Effects of CDR2 and CDR3 edits on a nanobody against a cyanobacterial OCP N-terminal domain-containing protein

The target is an OCP N-terminal domain-containing protein from Cyanobacteriota.

Target sequence: MTFATDERTKQAVEQFRGFDVDTQLALLWFGYLDIKDKLIPANQTSAQDTAAALYDQIQAKSKEEQLQAQRDIASRADTDISRAYTALSSSAKLDVWLRLARGMENNTIIPMPSDYKLPENTKGFVDTIKSLEFEQRVDFTRSVVMEMGAK

Starting nanobody, the first baseline: QVQLVESGGGSVQAGGSLRLSCAASGSISSFIAVAWFRQAPGKGREGVAVIDGGPNYADAVKGRFTISQDNAKNTLYLQMNSLKPEDTAMYYCAATYEEPENGLILLESDFYYWGQGTQVTVSS

Predicted complex (target, then binder):
Amino acid sequence: MTFATDERTKQAVEQFRGFDVDTQLALLWFGYLDIKDKLIPANQTSAQDTAAALYDQIQAKSKEEQLQAQRDIASRADTDISRAYTALSSSAKLDVWLRLARGMENNTIIPMPSDYKLPENTKGFVDTIKSLEFEQRVDFTRSVVMEMGAK
Amino acid sequence: QVQLVESGGGSVQAGGSLRLSCAASGSISSFIAVAWFRQAPGKGREGVAVIDGGPNYADAVKGRFTISQDNAKNTLYLQMNSLKPEDTAMYYCAATYEEPENGLILLESDFYYWGQGTQVTVSS
Repeated sequence: MTFATDERTKQAVEQFRGFDVDTQLALLWFGYLDIKDKLIPANQTSAQDTAAALYDQIQAKSKEEQLQAQRDIASRADTDISRAYTALSSSAKLDVWLRLARGMENNTIIPMPSDYKLPENTKGFVDTIKSLEFEQRVDFTRSVVMEMGAK
Repeated sequence: QVQLVESGGGSVQAGGSLRLSCAASGSISSFIAVAWFRQAPGKGREGVAVIDGGPNYADAVKGRFTISQDNAKNTLYLQMNSLKPEDTAMYYCAATYEEPENGLILLESDFYYWGQGTQVTVSS
């Protein structure tokens, strides 16, 4: 099943795939900040348990290693963490990123530098993503994170 | 056919309270999930609170709103305290017999049964 079903959301997915890994991570973070007040978690115990286990492995690393783990997942690198991510369901993959974003907010995960600026080549993407409805933004996020992790 | 009818909306000043009710024509306990959504003018409909085994809330309302249900009366409630102008919206009751496909984030497309809505207006 595809999560992104409309043309603007599909375009955003294609644009996202074209950005470098650090830009992708930043876009996931700013996207979370933009919608976090509207998120209501549903109860999905098995996806939550497997996501929590992987999150705990990442959180236990040093701050630099936490960032590298995120890079490895997003770039589809062949590492232990990235392979463990690939084994997750699509819902658990989304939950890993939700947990990582919440960890960045409370400093248990390496935070976004306060002076970070998105590259100029993201302007068109940002305009597109801000035009999407809440459900379309969730569908976008699921579509991009489900393809992450080691091949 | 299950019908959902909301009531209890109205106008209040900021800091005030309202209690919304949603009467179901059938057994409310048979639903997998029951929820409140809201839609502010010019905006998309967003989730407020859900019961899907236990209660969950949007961060914007957590600590101020309480969702509950009375199975004997087939009624879903939303107690809204410490209301803010940002809470001004049409509030909808919704329900579904199916597990949400998203799994971790509640979406309006996960719900099949909807009420017509009740207006809440919070003045500063």

All structures and changes in binding reported here come from a structure prediction model's own assessment of the interface; nothing is measured in the lab. Residues are numbered sequentially along each chain, not by an antibody numbering scheme.

The first mutant combines G54Q in CDR2 with N102Y and L107R in CDR3. In the baseline, G54 only grazes the target's N43. N102 makes a backbone hydrogen bond to S91 and packs against R142, while L107 lies against F134, E135 and V138 on a target helix. The predicted effect of the three edits on target engagement is a reduction relative to the baseline, which is retained. The mutant's placement on the target is too uncertain for new contacts to be read. One possible reason is that R107 sets a charge beside the nonpolar F134 and V138, but the edits are not separated.

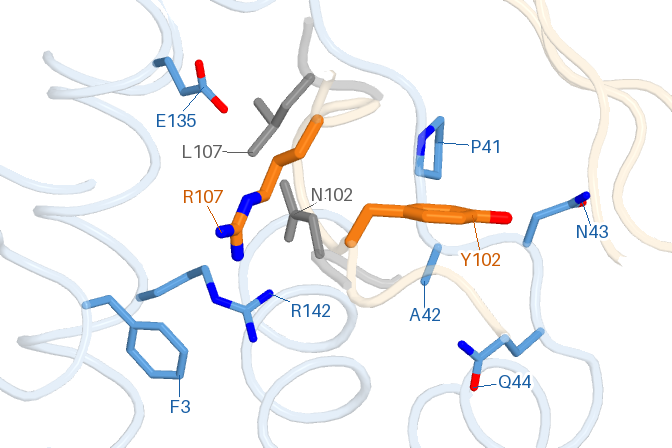
Close-up of N102Y and L107R, with target residues including N43, E135 and R142. Here and below, any dashes link polar atoms that lie close in one sampled model; only those that persist from model to model count as bonds in the text.

The next mutant carries L104F + L107N, both in CDR3. L104 pairs backbone to backbone with the target's A42, and its side chain packs on Q48, S91 and D95. L107 again starts from its place on F134, E135 and V138. Compared with the baseline, the mutant is predicted to produce looser binding, and neither edit is kept. Its pose is also uncertain, so the contacts offer no explanation. Polar N107 is a plausible liability beside F134 and V138, though L104F could equally be responsible.

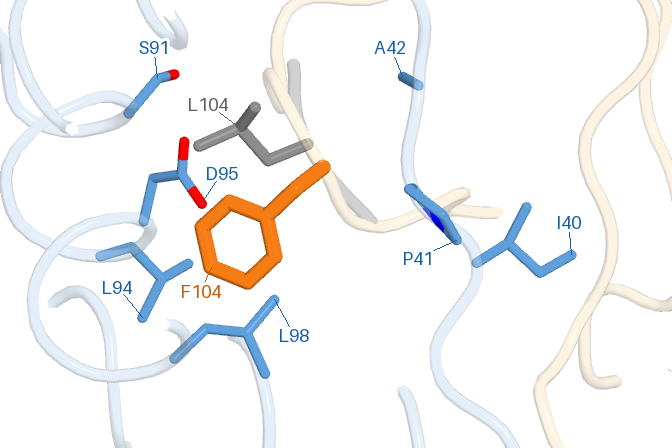
Close-up of L104F, with target residues including A42, S91, L94 and D95.

A58G + D59E changes two neighbors in CDR2. A58 packs on the target's I40, and D59 sits close to D37, an acid near an acid. Predicted binding goes up with this pair, and both edits enter the baseline. The new contacts are sparse: G58 merely brushes I40, and E59 has only slight contact with D37. The gain may come from the longer E59 side chain placing its charge differently relative to D37, but the contacts do not establish this, nor do they divide the credit between the edits.

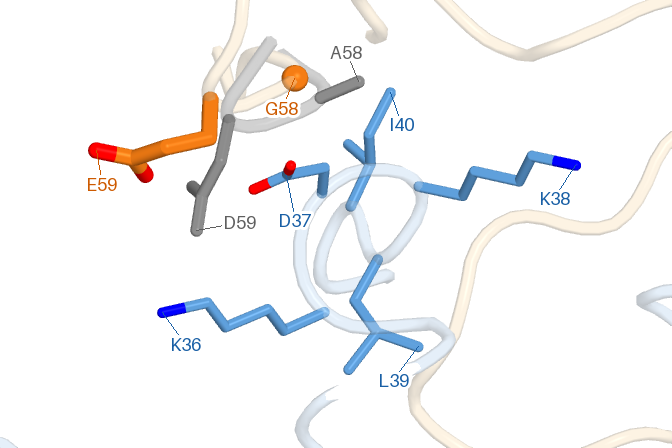
Close-up of A58G and D59E, with target residues including D37, L39 and I40.

Y57R + G103L joins a CDR2 edit to a CDR3 edit. Y57 lightly touches the target's L39 and I40, and G103 has similarly slight contact with A42 and Q44. The double mutant is expected to have much lower affinity for the target, so the baseline stands. No reliable set of new contacts is available. A likely contributor is size: G103 has no side chain, and leucine introduces bulk at a point close to the target. The exchange of Y57 for a charged residue remains an alternative cause.

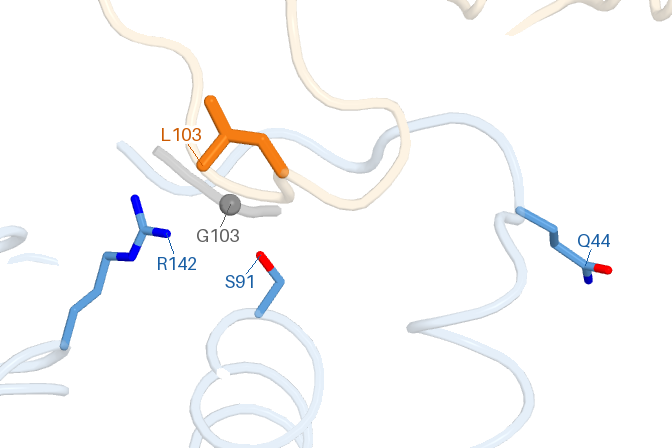
Close-up of G103L, with target residues Q44, S91 and R142.

L104M tests a single CDR3 position. The baseline leucine pairs through its backbone with the target's A42 and packs on Q48, S91 and D95. The predicted effect on target engagement is negligible, with the mutant comparable to the baseline; L104 is retained. M104 keeps the same backbone pairing and touches the same three residues. Methionine and leucine are both nonpolar and similar in size, which probably accounts for the small difference.

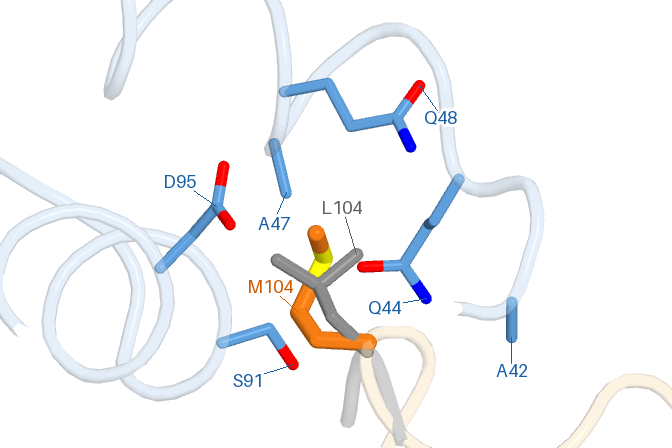
Close-up of L104M, with target residues including A42, Q48, S91 and D95.

L106W is another single edit in CDR3. L106 pairs backbone to backbone with the target's I40 and packs its side chain on the same residue. Compared with the baseline, the mutant is predicted to produce much tighter binding, and W106 is carried forward. The backbone pairing survives, while the tryptophan side chain packs on A42. Elsewhere, V50 now packs on I40, and E59 gains both packing and a backbone-to-backbone hydrogen bond with D37. Some contacts disappear: D52 with A42, N56 packing on P41, and I105 with F134. The large aromatic side chain probably offers more nonpolar surface to this loop than leucine does.

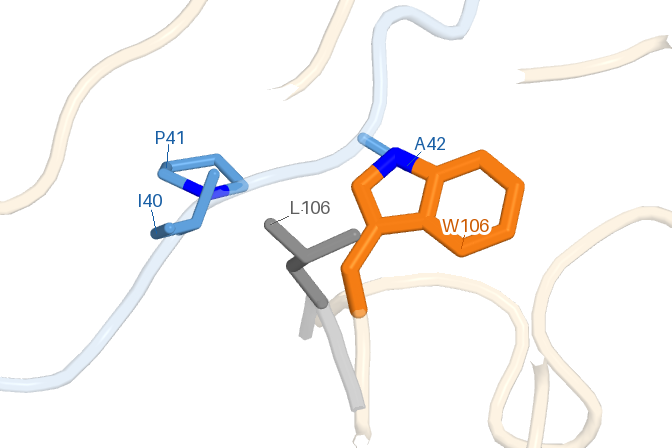
Close-up of L106W, with target residues I40, P41 and A42.

G103S returns to the glycine in CDR3, this time alone. In the current baseline, G103 makes only light contact with the target's Q44 and S91. Predicted binding goes down with the edit, and G103 is kept. S103 gains a backbone hydrogen bond to T45, so the contact list alone does not explain the loss. Even a small side chain may disturb the loop at this position, an inference consistent with the earlier result for the bulkier G103L combination.

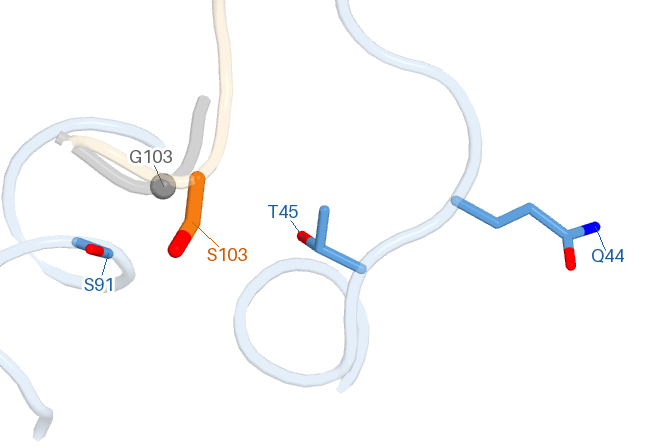
Close-up of G103S, with target residues Q44, T45 and S91.

S109R lies at the far end of the CDR3 contact region. S109 hydrogen-bonds to the target's E135 through both its backbone and its side chain. The mutant is expected to leave affinity for the target essentially intact, and the baseline keeps S109. R109 retains the backbone bond, packs on E135 and forms salt bridges with E135 and D139; the neighboring E108 also gains a backbone hydrogen bond to E135. However, E101 loses its salt bridge with R142. New charge pairing at one end may be offset by the loss at the other.

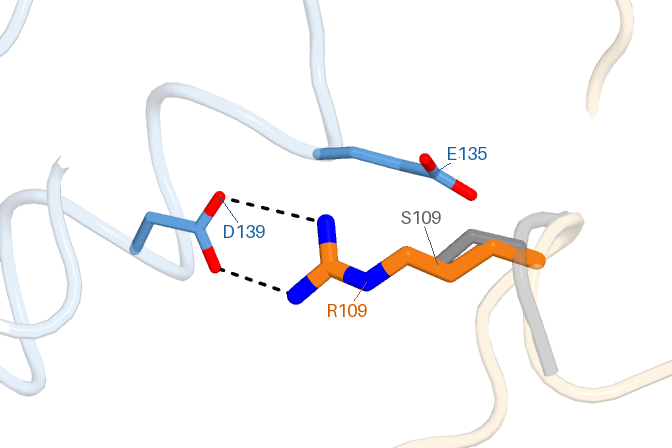
Close-up of S109R, with target residues E135 and D139.

D52E + N56H + I105F alters two CDR2 positions and one in CDR3. The D52 side chain hydrogen-bonds to both the backbone and side chain of the target's N43 and packs there. The N56 side chain hydrogen-bonds to the backbone of P41, and I105 packs on L39. The predicted effect on target engagement is an improvement relative to the baseline, and all three edits are carried forward. E52 keeps a side-chain bond to the N43 backbone and adds a backbone bond to N43. H56 packs on P41 and hydrogen-bonds to N43, F105 stays on L39, and L104 gains packing on Q48. The histidine ring may suit P41 while still serving polar N43, but the gain belongs to the set.

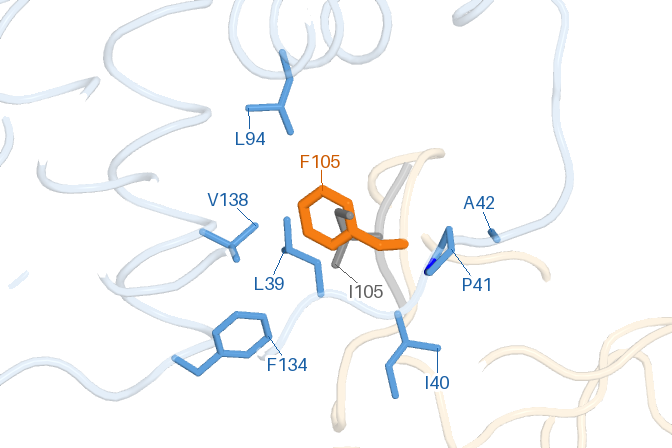
Close-up of I105F, with target residues including L39, I40, F134 and V138.

E101L + L104S + L107M changes three CDR3 positions. E101 forms a salt bridge with the target's R142; L104 pairs with the A42 backbone and packs on Q48, L94 and D95; L107 packs on F134, E135 and V138. Compared with the baseline, the mutant is predicted to produce much looser binding, and none of the edits is adopted. L101 barely reaches S91 and R142. S104 keeps the backbone pairing and hydrogen-bonds to D95, but loses its packing. M107 loses F134. N102 gains packing on L94 and G103 a backbone bond to Q48, while E59 loses its bond with D37. The small, polar S104 probably fills the space beside L94 poorly, although the three effects cannot be separated.

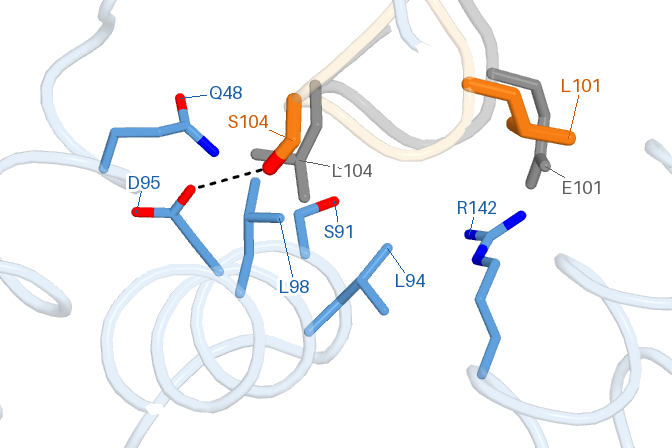
Close-up of E101L and L104S, with target residues including Q48, L94, D95 and R142.

L104K + F105L + S109Y again modifies CDR3 alone. L104 has the contacts just described, F105 packs on the target's L39, and S109 holds E135 with backbone and side-chain hydrogen bonds. Predicted binding goes down sharply, leaving the baseline unchanged. K104 preserves the pairing with A42 and forms a salt bridge with D95, but no longer packs on Q48 or L94. L105 touches L39 and L98; Y109 packs on E135 and D139 and bonds to D139, giving up its hydrogen bonds to E135. The salt bridge at D95 may not repay the loss of nonpolar contact, but any of the edits could contribute.

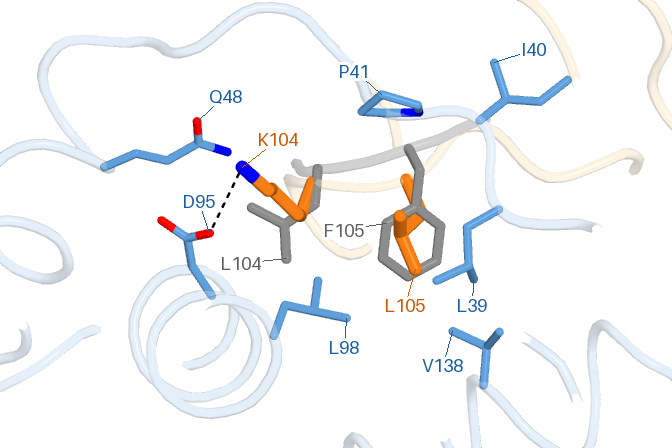
Close-up of L104K and F105L, with target residues including L39, Q48, D95 and L98.

W106L examines position 106 in the present baseline. W106 pairs backbone to backbone with the target's I40 and packs on A42. The mutant is expected to have much lower affinity for the target, and W106 stays. L106 retains the backbone pairing but packs on I40 instead of A42. The change also removes V50 packing on I40, the E52 side-chain bond to the N43 backbone, and the E59 pairing with D37. As a single edit, it isolates the value of W106; the smaller leucine side chain probably supplies too little contact surface.

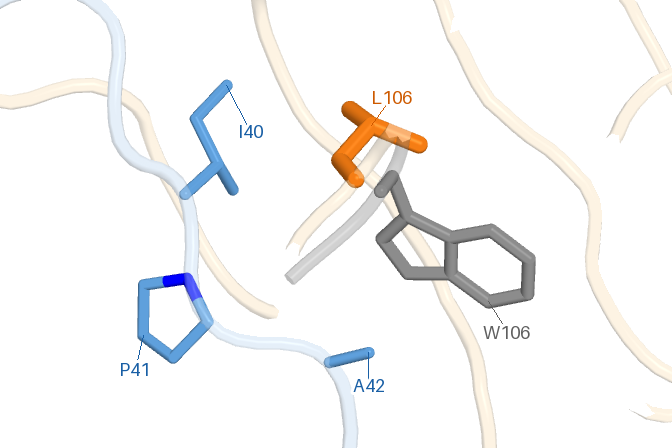
Close-up of W106L, with target residues I40, P41 and A42.

E52D + L104F + F105I spans both loops. E52 bonds to the target's N43 through its backbone and side chain, L104 combines A42 pairing with packing on Q48, L94 and D95, and F105 rests on L39. The predicted effect on target engagement is a large reduction relative to the baseline, which remains in place. D52 preserves the earlier bonds and adds one to the N43 side chain. F104 keeps the A42 pairing but loses Q48, and I105 still packs on L39. These modest contact changes do not account for the size of the drop; the bulk of F104 is one possible cause.

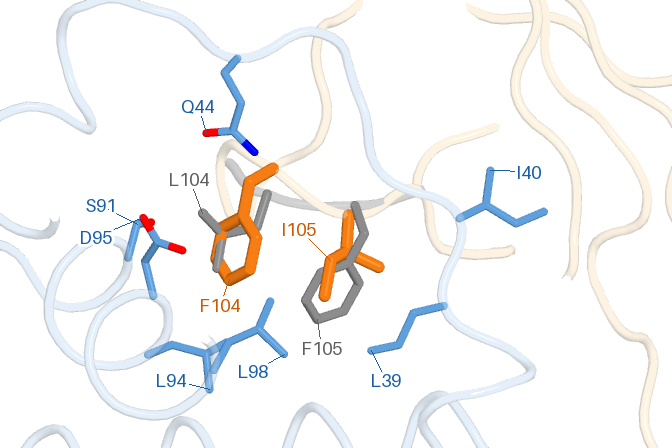
Close-up of L104F and F105I, with target residues including L39, L94, D95 and L98.

E52P + N102L + F105I also combines CDR2 and CDR3 edits. E52 has its hydrogen bonds and packing at the target's N43, N102 makes a backbone bond to S91 and packs on R142, and F105 packs on L39. Compared with the baseline, the mutant is predicted to produce much looser binding, and all three edits are dropped. P52 only skims N43. L102 packs on L94 and R142 but loses the bond to S91, while I105 reaches L39 and I40. Proline cannot reproduce glutamate's side-chain hydrogen bonding, a probable but not isolated part of the loss.

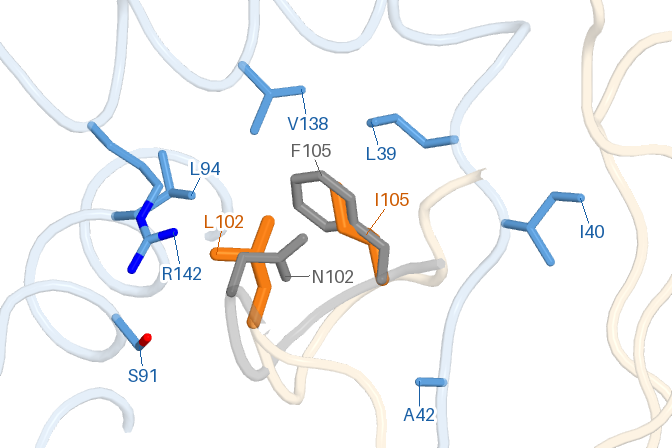
Close-up of N102L and F105I, with target residues including L39, I40, S91 and R142.

S109L is a single edit at the serine that hydrogen-bonds to the target's E135 through backbone and side chain. Predicted binding goes down, and S109 is retained. L109 keeps the backbone bond but has no side-chain bond to E135. The likely reason is polarity: leucine can neither hydrogen-bond to this acidic residue nor offer it a compensating charge.

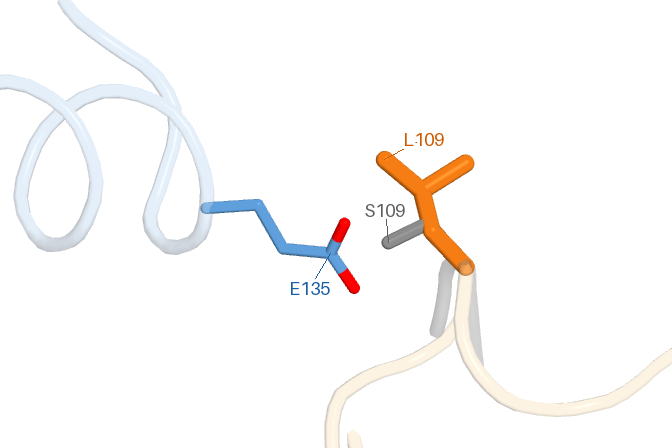
Close-up of S109L, with target residue E135.

H56N + W106I pairs a CDR2 edit with one in CDR3. H56 packs on the target's P41 and hydrogen-bonds to N43; W106 pairs with the I40 backbone and packs on A42. The double mutant is expected to have much lower affinity for the target, so both baseline residues stay. N56 packs on P41 and bonds to its backbone, and I106 keeps the backbone pairing while touching I40 and A42. Contacts from V50 to I40, E59 to D37 and E101 to R142 vanish. Isoleucine lacks tryptophan's broad aromatic surface, a likely factor given the W106L result, though H56N may add to the loss.

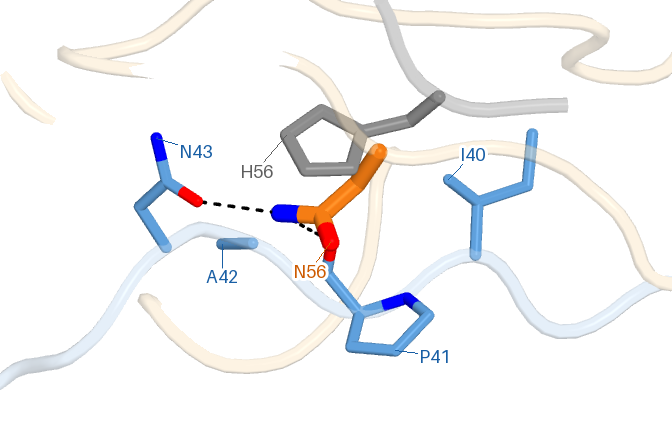
Close-up of H56N, with target residues I40, P41, A42 and N43.

N102W + E108T changes two more CDR3 positions. N102 makes a backbone hydrogen bond to the target's S91 and packs on R142, while E108 lies near the like-charged E135. The predicted effect on target engagement is a large reduction relative to the baseline, which is unchanged. W102 keeps the S91 bond and packs on F3 and R142. T108 removes the like charge and gains packing plus backbone and side-chain hydrogen bonds to E135, yet P100 loses its contact with A42. The added contacts do not explain the result; the bulk of W102 may shift the loop.

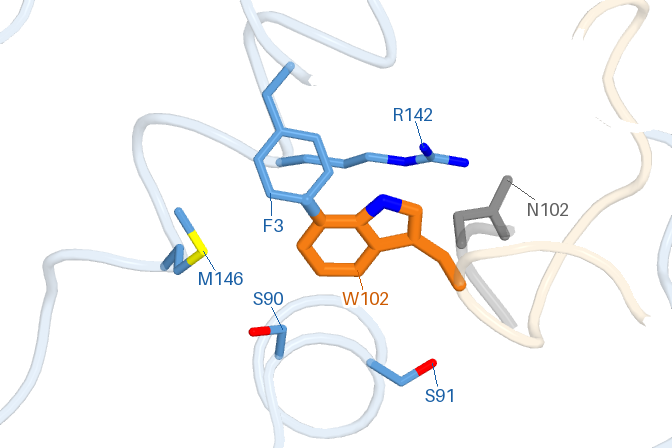
Close-up of N102W, with target residues including F3, S91, R142 and M146.

E101R reverses the charge at a single CDR3 position, where E101 forms a salt bridge with the target's R142. Compared with the baseline, the mutant is predicted to produce equivalent binding, and E101 is kept. R101 makes a backbone hydrogen bond to R142 in place of the salt bridge, while E59 loses its bond with D37. Two like charges would ordinarily be unfavorable, so the contacts leave the result partly unexplained. The salt bridge probably contributes little to the prediction.

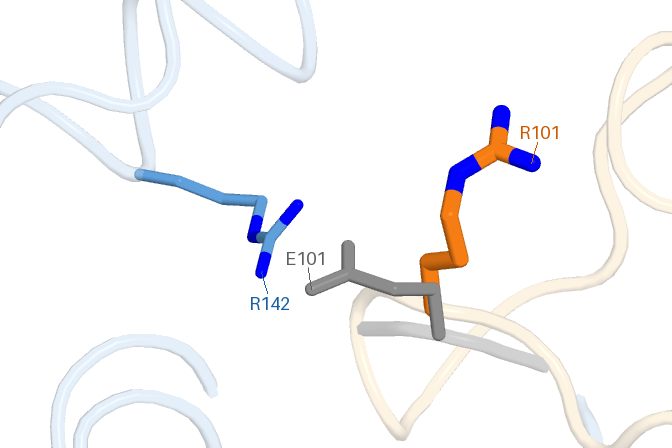
Close-up of E101R, with target residue R142.

The overall best design is therefore the D52E + N56H + I105F mutant, which also carries A58G, D59E and L106W from earlier baselines. It is predicted to bind far better than the starting nanobody, with a confidently modelled interface.

Best design: QVQLVESGGGSVQAGGSLRLSCAASGSISSFIAVAWFRQAPGKGREGVAVIEGGPHYGEAVKGRFTISQDNAKNTLYLQMNSLKPEDTAMYYCAATYEEPENGLFWLESDFYYWGQGTQVTVSS

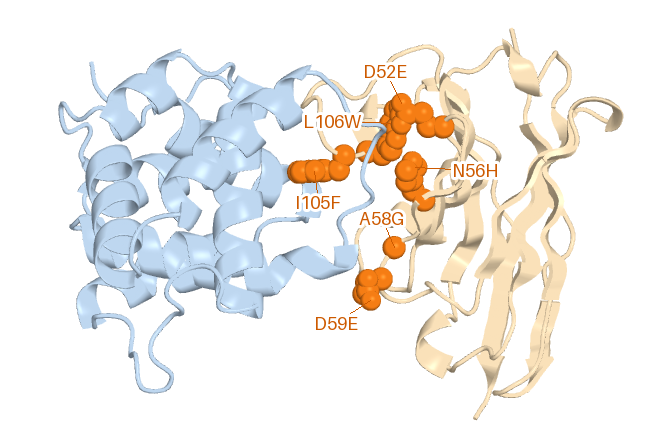
The whole final complex, with the target in pale blue, the binder in pale orange and side chains that differ from the start shown as orange spheres.

The predictions favor a binder whose CDR3 lies along the target's I40–A42 loop and neighboring helices, with CDR2 covering P41 and N43. The clearest requirement is a large aromatic residue at binder position 106: tryptophan brings a large predicted gain, and returning to leucine reverses it. Position 104 favors a nonpolar side chain of moderate size beside Q48, L94 and D95. Methionine matches leucine there, whereas serine, lysine and phenylalanine appear only in weaker combinations. Leucine at 107 suits the surface formed by F134 and V138; its replacements also fail only in company, so the preference is provisional.

Position 103 is best left as glycine, since serine alone weakens predicted binding. At 109, the side chain should engage acidic E135: serine and arginine perform alike, while leucine does worse. Position 101 tolerates either charge, so its salt bridge with R142 does not look essential. N102 is worth keeping for now, as tyrosine, leucine and tryptophan all occur in losing sets, but none is tested alone.

In CDR2, E52 and H56 offer polar groups to N43, and H56 also covers P41. They improve the prediction together with F105, which packs on L39, so their separate contributions are unknown. The same caution applies to G58 and E59, which arrive as a pair. Overall, the predictions favor broad nonpolar contact around I40 and A42, polar groups at N43 and E135, and no added bulk at G103. They also suggest that a new hydrogen bond or salt bridge is a poor trade if it costs well-placed nonpolar packing.